# Mutating a nanobody against an MqsA family antitoxin

The target was an MqsA family antitoxin from a type II toxin-antitoxin system of Bacillota. The binding site spanned one face of a helix and the neighbouring strands and loops, mixing hydrophobic and charged side chains.

Target sequence: MDCIVCKGELIKKEINHIVDIEGQIIIIKNVPAEVCKQCGESFFENQVALRLEQIVEEIRSNKAEITIVNYYDKVA

Starting nanobody: QVQLVESGGGLVQVGGSLRLSCVVSGSISSVSYMGWYRQAPGKRREMVADISGGGRTHYAGSVKGRFTISRDNAKKTSYLQMNNVKPEDTGVYYCRLETAGGYWGQGTQVTVSS

Predicted structure:
């Protein structure tokens, strides 16, 4: 599979997904992604993208300043 | 590199409508949240609305029912439709990418005249 941004090679790896909403930093660790070796762009399969959104929506309503979770602890 | 450019600000009459746009250059994935914030003179910057990659929306209570956030992922653009504007809506409106780095636009002025 080629990167749609720069046509570089994609590699499978786990990355940290970081969101900063309303003064809360949410870090979701170990997210499965494809990352372009050439430009560094990250791409997620639709199932992963939907799960990330669900995790963020669950967490964002709390009043913490920072929340760190593991992606696999939140699988359905 | 990510850059955000707001447009559509200006003068609008009380009760009128205005549409703000924010175009993102650089990477903006389907999981990125796009948001709009505002700052009135002498006040802290506050969130107005944001929208997830999947289209879930959140609004500040003061704008709920009057403002609508939307996005076009193909154009890397978010929109803030401001309807039935009030004097309290006056301020600088900032686009924000609510993922890694917390990128901000330069802001666009909205002034509501009576």
């Amino acid at each position: 599979m080629d990167c749609i941004v720069c046509k570089g090679e994609l590699i499978k790896k786990e990355i940290n997904h970081i969101v900063d909403i309303e003064g809360q930093i949410i870090i979701i660790k170990n997210v499965p992604a494809e990352v372009c070796k050439q430009c560094g762009e990250s791409f997620f399969e639709n199932q992963v993208a939907l799960r990330l959104e669900q995790i963020v929506e669950e967490i964002r309503s709390n009043k913490a300043e920072i929340t760190i979770v593991n992606y696999y602890d939140k699988v359905a | 590199q990510v850059q955000l450019v707001e447009s559509g600000g200006g003068l609008v009459q009380v009760g009128g409508s205005l549409r703000l746009s924010c175009v993102v250059s650089g990477s903006i994935s389907s999981v990125s949240y796009m948001g709009w914030y505002r700052q009135a003179p002498g006040k802290r910057r506050e969130m107005v609305a944001d929208i997830s990659g999947g289209g879930r929306t959140h609004y500040a209570g003061s704008v709920k029912g009057r403002f609508t956030i939307s996005r076009d992922n193909a154009k890397k653009t978010s929109y803030l439709q401001m309807n039935n504007v009030k004097p309290e809506d006056t301020g600088v409106y900032y686009c924000r990418l609510e993922t890694a780095g917390g990128y901000w636009g330069q802001g666009t002025q909205v002034t509501v005249s009576s």

Every structure and outcome here reflects a computational prediction of the interface, not a laboratory measurement. Residues are numbered sequentially along each chain, not by an antibody scheme.

At the start, the binder's CDR1 reached from target Glu41 and Phe44 across to Ile21 and Val56. CDR2 met the target helix at Glu53, Glu57 and Arg60, and CDR3 made backbone hydrogen bonds with the target strand at Ile18 and Asp20. Each variant was built on the best design so far, called the parent sequence.

## Glu98 to Leu

The Glu98 to Leu variant was predicted to be far less able to bind. In CDR3, Glu98 had rested against target Ile21 and paired its backbone with that of target Asp20. Leucine could in principle keep both interactions, so those contacts did not explain the loss, and the variant could not be placed reliably.

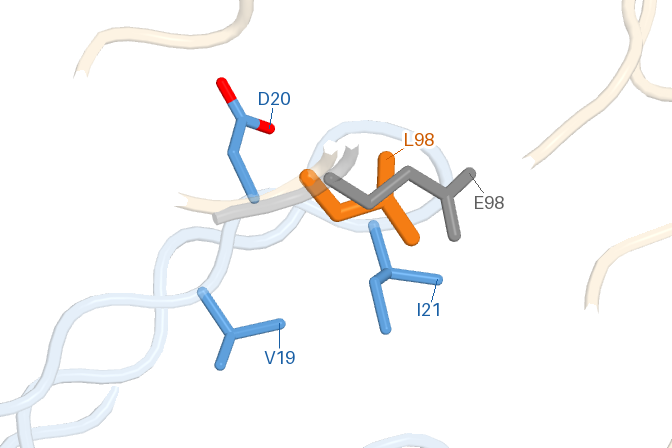
Glu98 to Leu laid onto the parent's pose, with the old side chain gray, the new one orange, and target Val19, Asp20 and Ile21 blue. These views use one predicted model apiece and draw its polar contacts as dashes; a bond that most other predictions lack is treated as absent in the text.

## Arg96 to Trp

Modelled with the target, the Arg96 to Trp variant seemed no different as a binder and was not kept. This CDR3 position traded a salt bridge and hydrogen bond with target Asp20 for contact with Ile21. Binder Glu98 shifted from target Ile21 to Val19 and gained a hydrogen bond to the Asp20 backbone, while binder Ser27 lost its bond to target Glu41. Gains and losses may have cancelled.

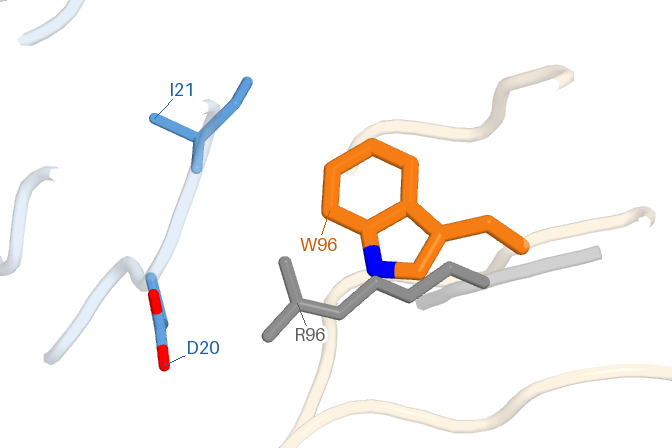
Arg96 to Trp beside target Asp20 and Ile21.

## His58 to Lys and Glu98 to Ala

Following His58 to Lys and Glu98 to Ala, predicted binding was greatly reduced. Binder His58 had hydrogen-bonded to target Glu57 and Arg60, and binder Glu98 had adjoined target Asp20 and Ile21. Lysine might be repelled by Arg60, and alanine offers little contact surface, but no dependable complex emerged and the effects could not be separated.

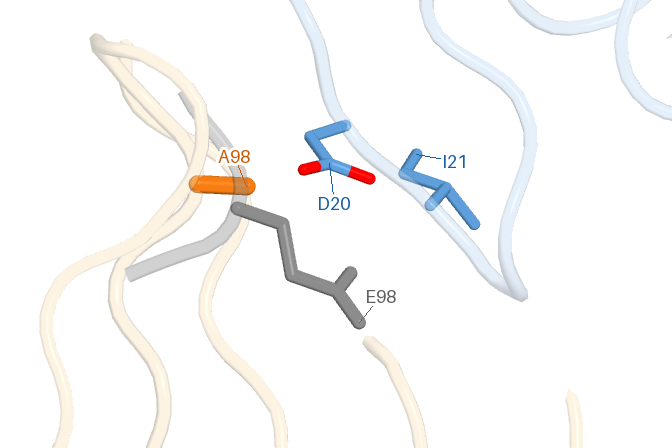
Glu98 to Ala overlaid on the parent's pose, near target Asp20 and Ile21.

## Gly54 to Ser

With Gly54 to Ser in place, the nanobody was predicted to bind better, and this became the parent sequence. The CDR2 residue kept its backbone hydrogen bond to target Glu53 and added another through its hydroxyl, a compact donor well suited to a carboxylate. Binder Tyr37 also gained a bond to the backbone of target Glu22.

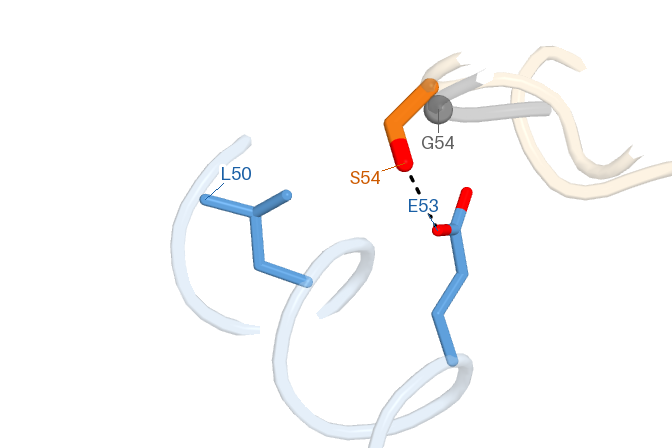
Gly54 to Ser beside target Leu50 and Glu53.

## Tyr33 to Glu and Ser54 to His

Tyr33 to Glu and Ser54 to His, placed in the parent sequence, shifted predicted binding very unfavorably. Binder Tyr33 had covered target Ile21 and Val56 and bonded to Glu57, while binder Ser54 had held target Glu53. The new arrangement was uncertain. Either a carboxylate facing the acidic helix or a bulkier residue at position 54 could have been responsible.

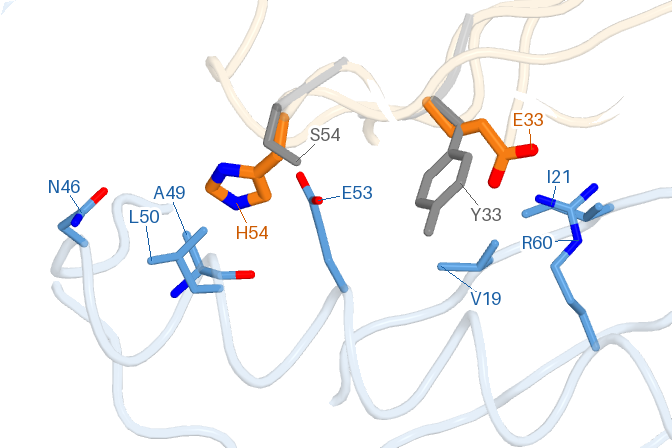
Tyr33 to Glu and Ser54 to His on the parent's pose, with target residues including Ile21, Leu50, Glu53 and Arg60.

## Ser27 to Asn

The Ser27 to Asn variant was expected to bind about as well as the parent sequence, which was retained. In CDR1, a hydrogen bond to target Glu41 gave way to packing against target Val5 and Glu41, apparently an even exchange.

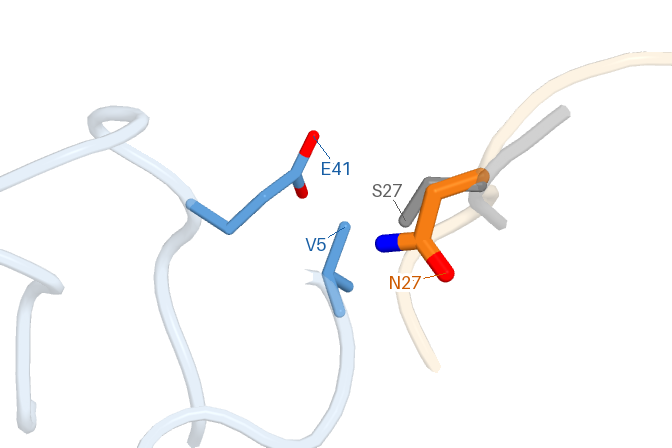
Ser27 to Asn beside target Val5 and Glu41.

## Gly53 to Asn and His58 to Asp

The variant with Gly53 to Asn and His58 to Asp was modelled as a far weaker binder, with no trustworthy placement. The backbone of binder Gly53 had bonded to target Glu53, and binder His58 had bridged target Glu57 and Arg60. Asparagine may have crowded the helix, or aspartate may have been repelled by Glu57.

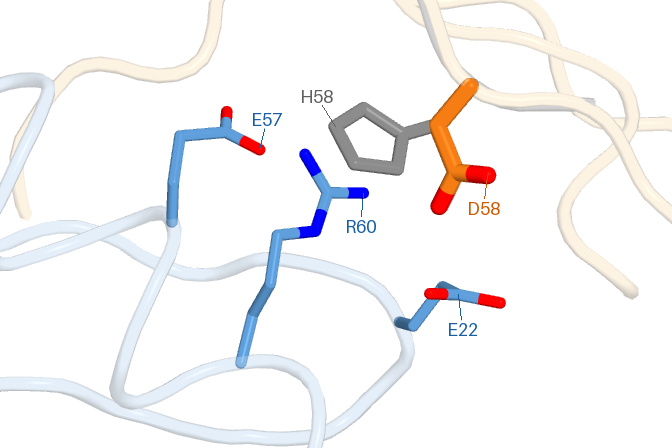
His58 to Asp overlaid on the parent's pose, near target Glu22, Glu57 and Arg60.

## Ser29 to Val and Arg96 to Ser

After Ser29 to Val and Arg96 to Ser, computed binding fell sharply and the complex was poorly defined. Binder Ser29 had only grazed target Phe44, whereas binder Arg96 had formed a salt bridge with target Asp20. Tryptophan had given up that bridge at no net cost, so serine may have been too small to compensate, although the valine could also have contributed.

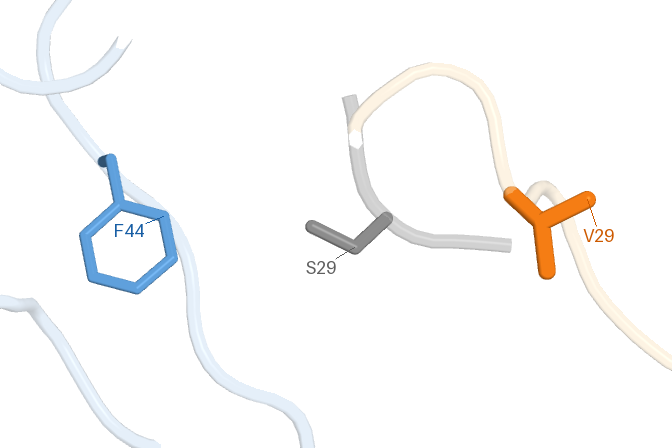
Ser29 to Val laid onto the parent's pose, beside target Phe44.

## Ser27 to Tyr and Arg96 to Trp

With Ser27 to Tyr and Arg96 to Trp, the nanobody was predicted to bind better, and both mutations were carried forward. Tyr27 replaced the hydrogen bond to target Glu41 with broad contact across target Ile4, Val5, Glu41 and Phe43. Trp96 again left target Asp20 for Ile21. Since tryptophan alone had been neutral in an earlier parent, the tyrosine ring was the likelier source of the gain.

Elsewhere, binder Val31 reached target Leu52, and binder Glu98 moved from target Ile21 to Val19. The improvement came even though binder Tyr37 and Ala100 lost hydrogen bonds to the target backbone and binder Asp50 approached the like-charged target Glu22.

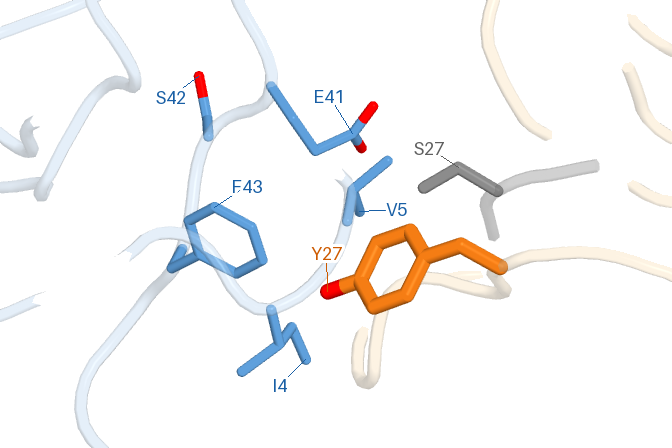
Ser27 to Tyr among target Ile4, Val5, Glu41, Ser42 and Phe43.

## Ser29 to Phe and Glu98 to Leu

Introducing Ser29 to Phe and Glu98 to Leu moved predicted binding far below that of the parent sequence. Binder Ser29 had scarcely met target Phe44, while binder Glu98 had lain against target Val19 and bonded to the Asp20 backbone. No reliable structure resulted, but the outcome echoed the earlier loss with leucine alone and said little about position 29.

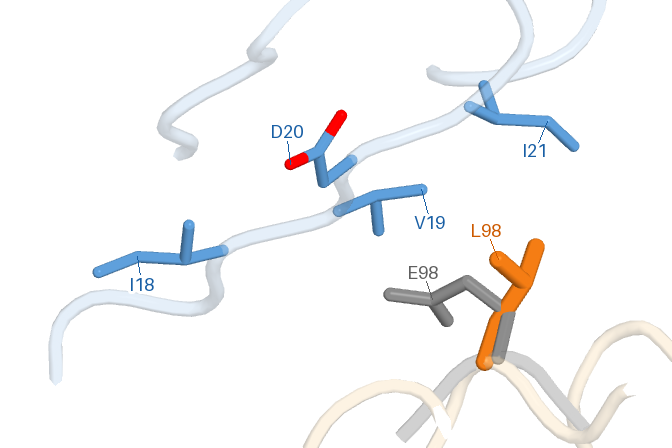
Glu98 to Leu on the parent's pose, along target Ile18, Val19, Asp20 and Ile21.

## Tyr27 to Ile

The Tyr27 to Ile variant was predicted to be less able to bind. Where tyrosine had spanned target Ile4, Val5, Glu41 and Phe43, isoleucine merely brushed Val5. Binder Glu98 also lost its bond to the target Asp20 backbone. Hydrophobicity alone seemed insufficient without the ring's reach.

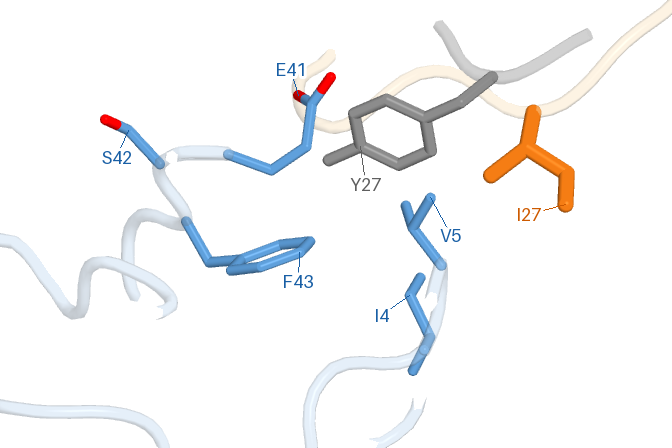
Tyr27 to Ile with target Ile4, Val5, Glu41, Ser42 and Phe43.

## Ser29 to Trp and Val31 to Phe

Modelled in complex, the variant with Ser29 to Trp and Val31 to Phe seemed a weaker binder. Trp29 turned a marginal contact with target Phe44 into packing against His17 and Phe44. Binder Val31 had touched both, along with target Ala49 and Leu52, but Phe31 lay against target Asn46, Ala49 and Leu50. Binder Tyr27 lost contact with target Glu41, although binder Tyr37 regained its bond to target Glu22. The two new rings may have competed for one surface.

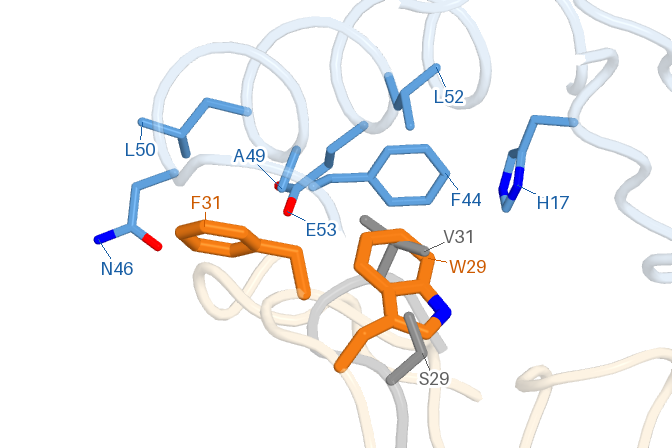
Ser29 to Trp and Val31 to Phe, with target residues including His17, Phe44, Asn46, Ala49 and Leu50.

## Val31 to Phe

Following Val31 to Phe alone, predicted binding was enhanced, and the variant became the parent sequence. The ring kept valine's contacts with target His17, Phe44 and Leu52, gave up Ala49, and reached Val19, Glu53 and Val56. Binder Ser30 gained a hydrogen bond to the target Phe44 backbone, and binder Glu98 settled against target Asp20. Phenylalanine apparently filled a largely hydrophobic groove between strand and helix, which it had not entered alongside Trp29.

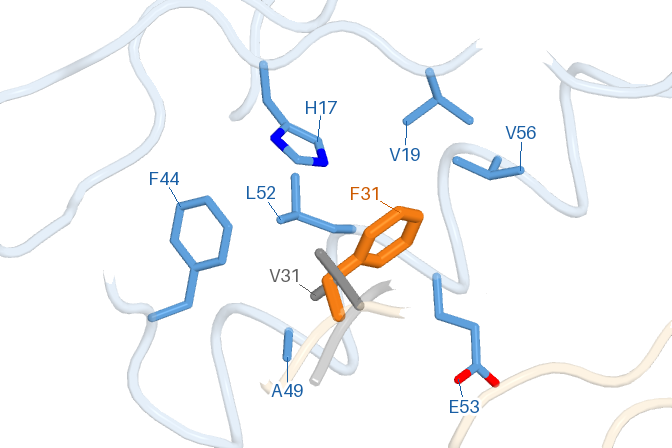
Val31 to Phe among target His17, Val19, Phe44, Ala49, Leu52, Glu53 and Val56.

## His58 to Gln

With His58 to Gln in place, the nanobody was expected to bind far worse and could not be positioned with confidence. Histidine had hydrogen-bonded to target Glu57 and Arg60 while lying against the arginine. Glutamine can also donate and accept hydrogen bonds, which suggested that the ring's shape and rigidity mattered.

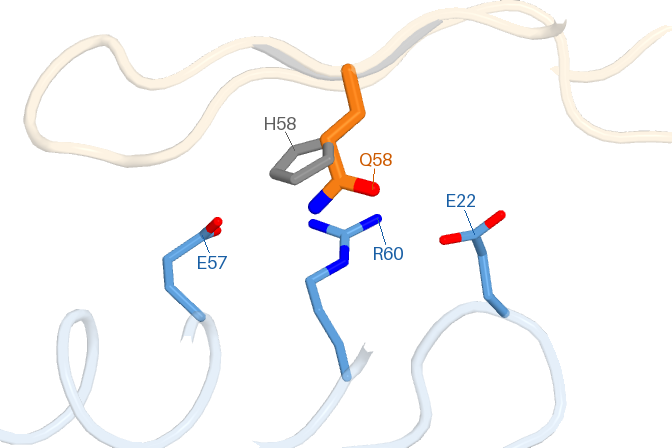
His58 to Gln overlaid on the parent's pose, near target Glu22, Glu57 and Arg60.

## Tyr27 to Leu and Glu98 to Gly

Tyr27 to Leu and Glu98 to Gly together shifted computed binding very unfavorably, leaving the geometry unresolved. The mutations removed both the ring covering target Ile4, Val5, Glu41 and Phe43 and the side chain meeting target Val19 and Asp20. Glycine may also have loosened CDR3. Earlier single mutations had shown both positions to be sensitive.

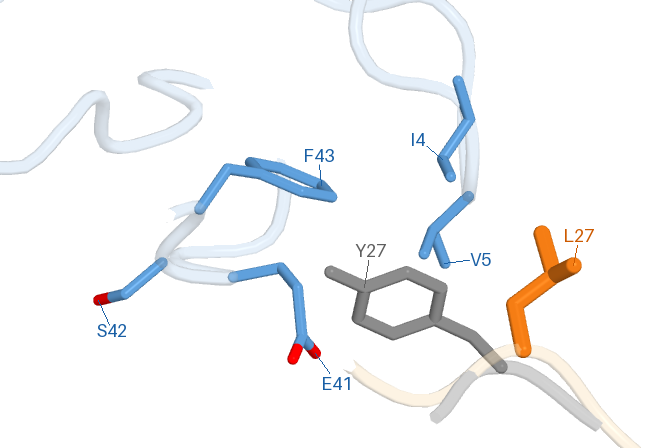
Tyr27 to Leu on the parent's pose, with target Ile4, Val5, Glu41, Ser42 and Phe43.

## Ser54 to Asn

The Ser54 to Asn variant was predicted to be much less able to bind, and gave no dependable complex. Serine had bonded to target Glu53 through both backbone and hydroxyl. Asparagine is also a donor, and glycine had been tolerated, so the larger amide probably fitted poorly against the helix.

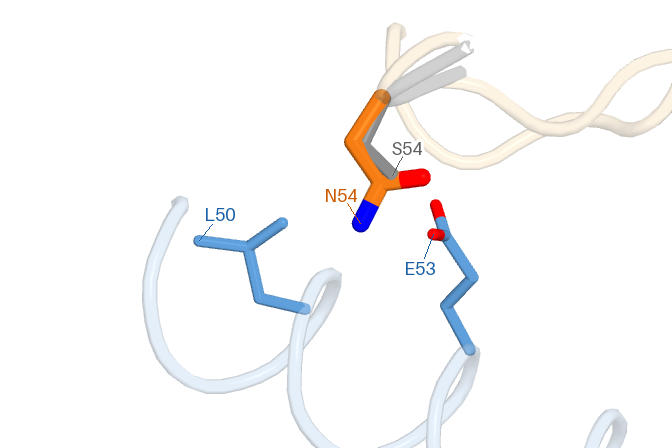
Ser54 to Asn laid onto the parent's pose, beside target Leu50 and Glu53.

## Ser54 to Phe

The Ser54 to Phe variant was modelled as a far weaker binder. It replaced the hydroxyl that had bonded to target Glu53 with a large nonpolar ring. Its contacts could not be established, but the result was consistent with a size limit here.

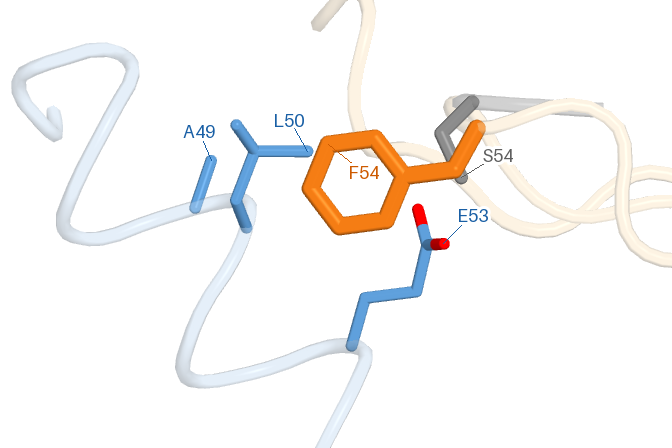
Ser54 to Phe on the parent's pose, beside target Ala49, Leu50 and Glu53.

## Ser52 to Glu and Glu98 to Leu

Following Ser52 to Glu and Glu98 to Leu, predicted binding dropped steeply, with no clear binding mode. Binder Ser52 had hydrogen-bonded to target Glu53, which a glutamate would likely repel. Leucine, however, removed the side chain bonded to the target Asp20 backbone and had already been damaging alone, so the cost at position 52 remained unknown.

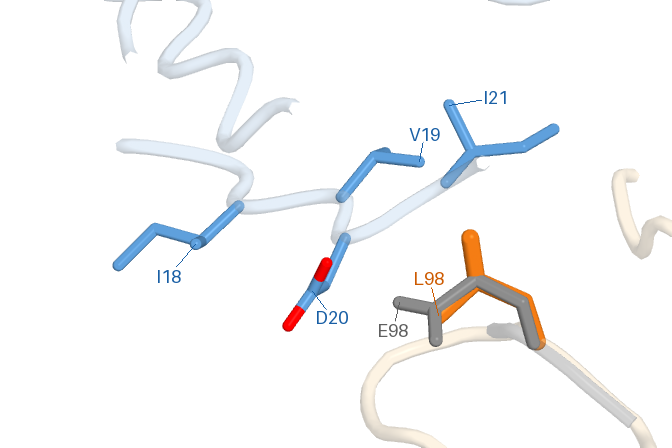
Glu98 to Leu overlaid on the parent's pose, along target Ile18, Val19, Asp20 and Ile21.

## Tyr33 to His and Trp96 to Phe

With Tyr33 to His and Trp96 to Phe, the nanobody was predicted to bind far worse, and its placement was uncertain. Binder Tyr33 had lain across target Ile21, Glu53, Val56 and Glu57, hydrogen-bonding to the last, and binder Trp96 had also touched Ile21. The smaller rings may have left this surface poorly covered, though neither mutation was tested alone.

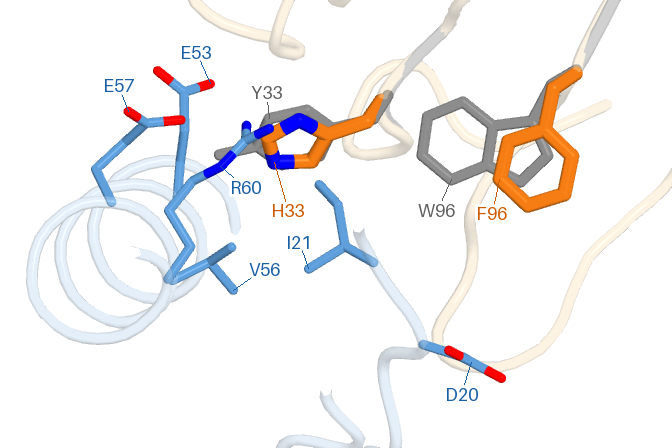
Tyr33 to His and Trp96 to Phe on the parent's pose, with target residues including Ile21, Glu53, Val56 and Glu57.

## The best design and what the target favored

The best design carried Ser27 to Tyr, Val31 to Phe, Gly54 to Ser and Arg96 to Trp. It was predicted to bind far better than the starting nanobody, with a confidently modelled interface.

Final sequence: QVQLVESGGGLVQVGGSLRLSCVVSGYISSFSYMGWYRQAPGKRREMVADISGSGRTHYAGSVKGRFTISRDNAKKTSYLQMNNVKPEDTGVYYCWLETAGGYWGQGTQVTVSS

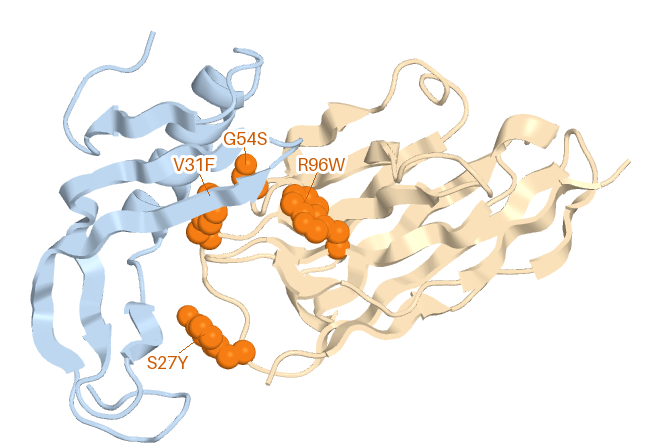
The final complex, with the target pale blue, the binder pale orange, and side chains that differ from the start as orange spheres.

The predictions favored aromatic CDR1 side chains on the target's hydrophobic surfaces. Binder Tyr27 covered the patch around target Val5 and Phe43, Phe31 filled the groove lined by target Val19, Phe44 and Leu52, and Tyr33, changed only alongside other mutations, linked target Ile21 to the helix.

Along the charged face of that helix, they favored closely fitting polar groups in CDR2: serines at binder positions 52 and 54 for target Glu53, histidine at 58 for target Glu57 and Arg60, and the unvaried Asp50 for target Arg60. In CDR3, they favored glutamate at 98 beside target Val19 and Asp20, while position 96 accepted either arginine paired with target Asp20 or tryptophan against Ile21.

The predictions argued against enlarging binder position 54 beyond serine, replacing His58 or Glu98, exchanging the ring at 27 for an aliphatic side chain, or adding tryptophan at 29 alongside Phe31.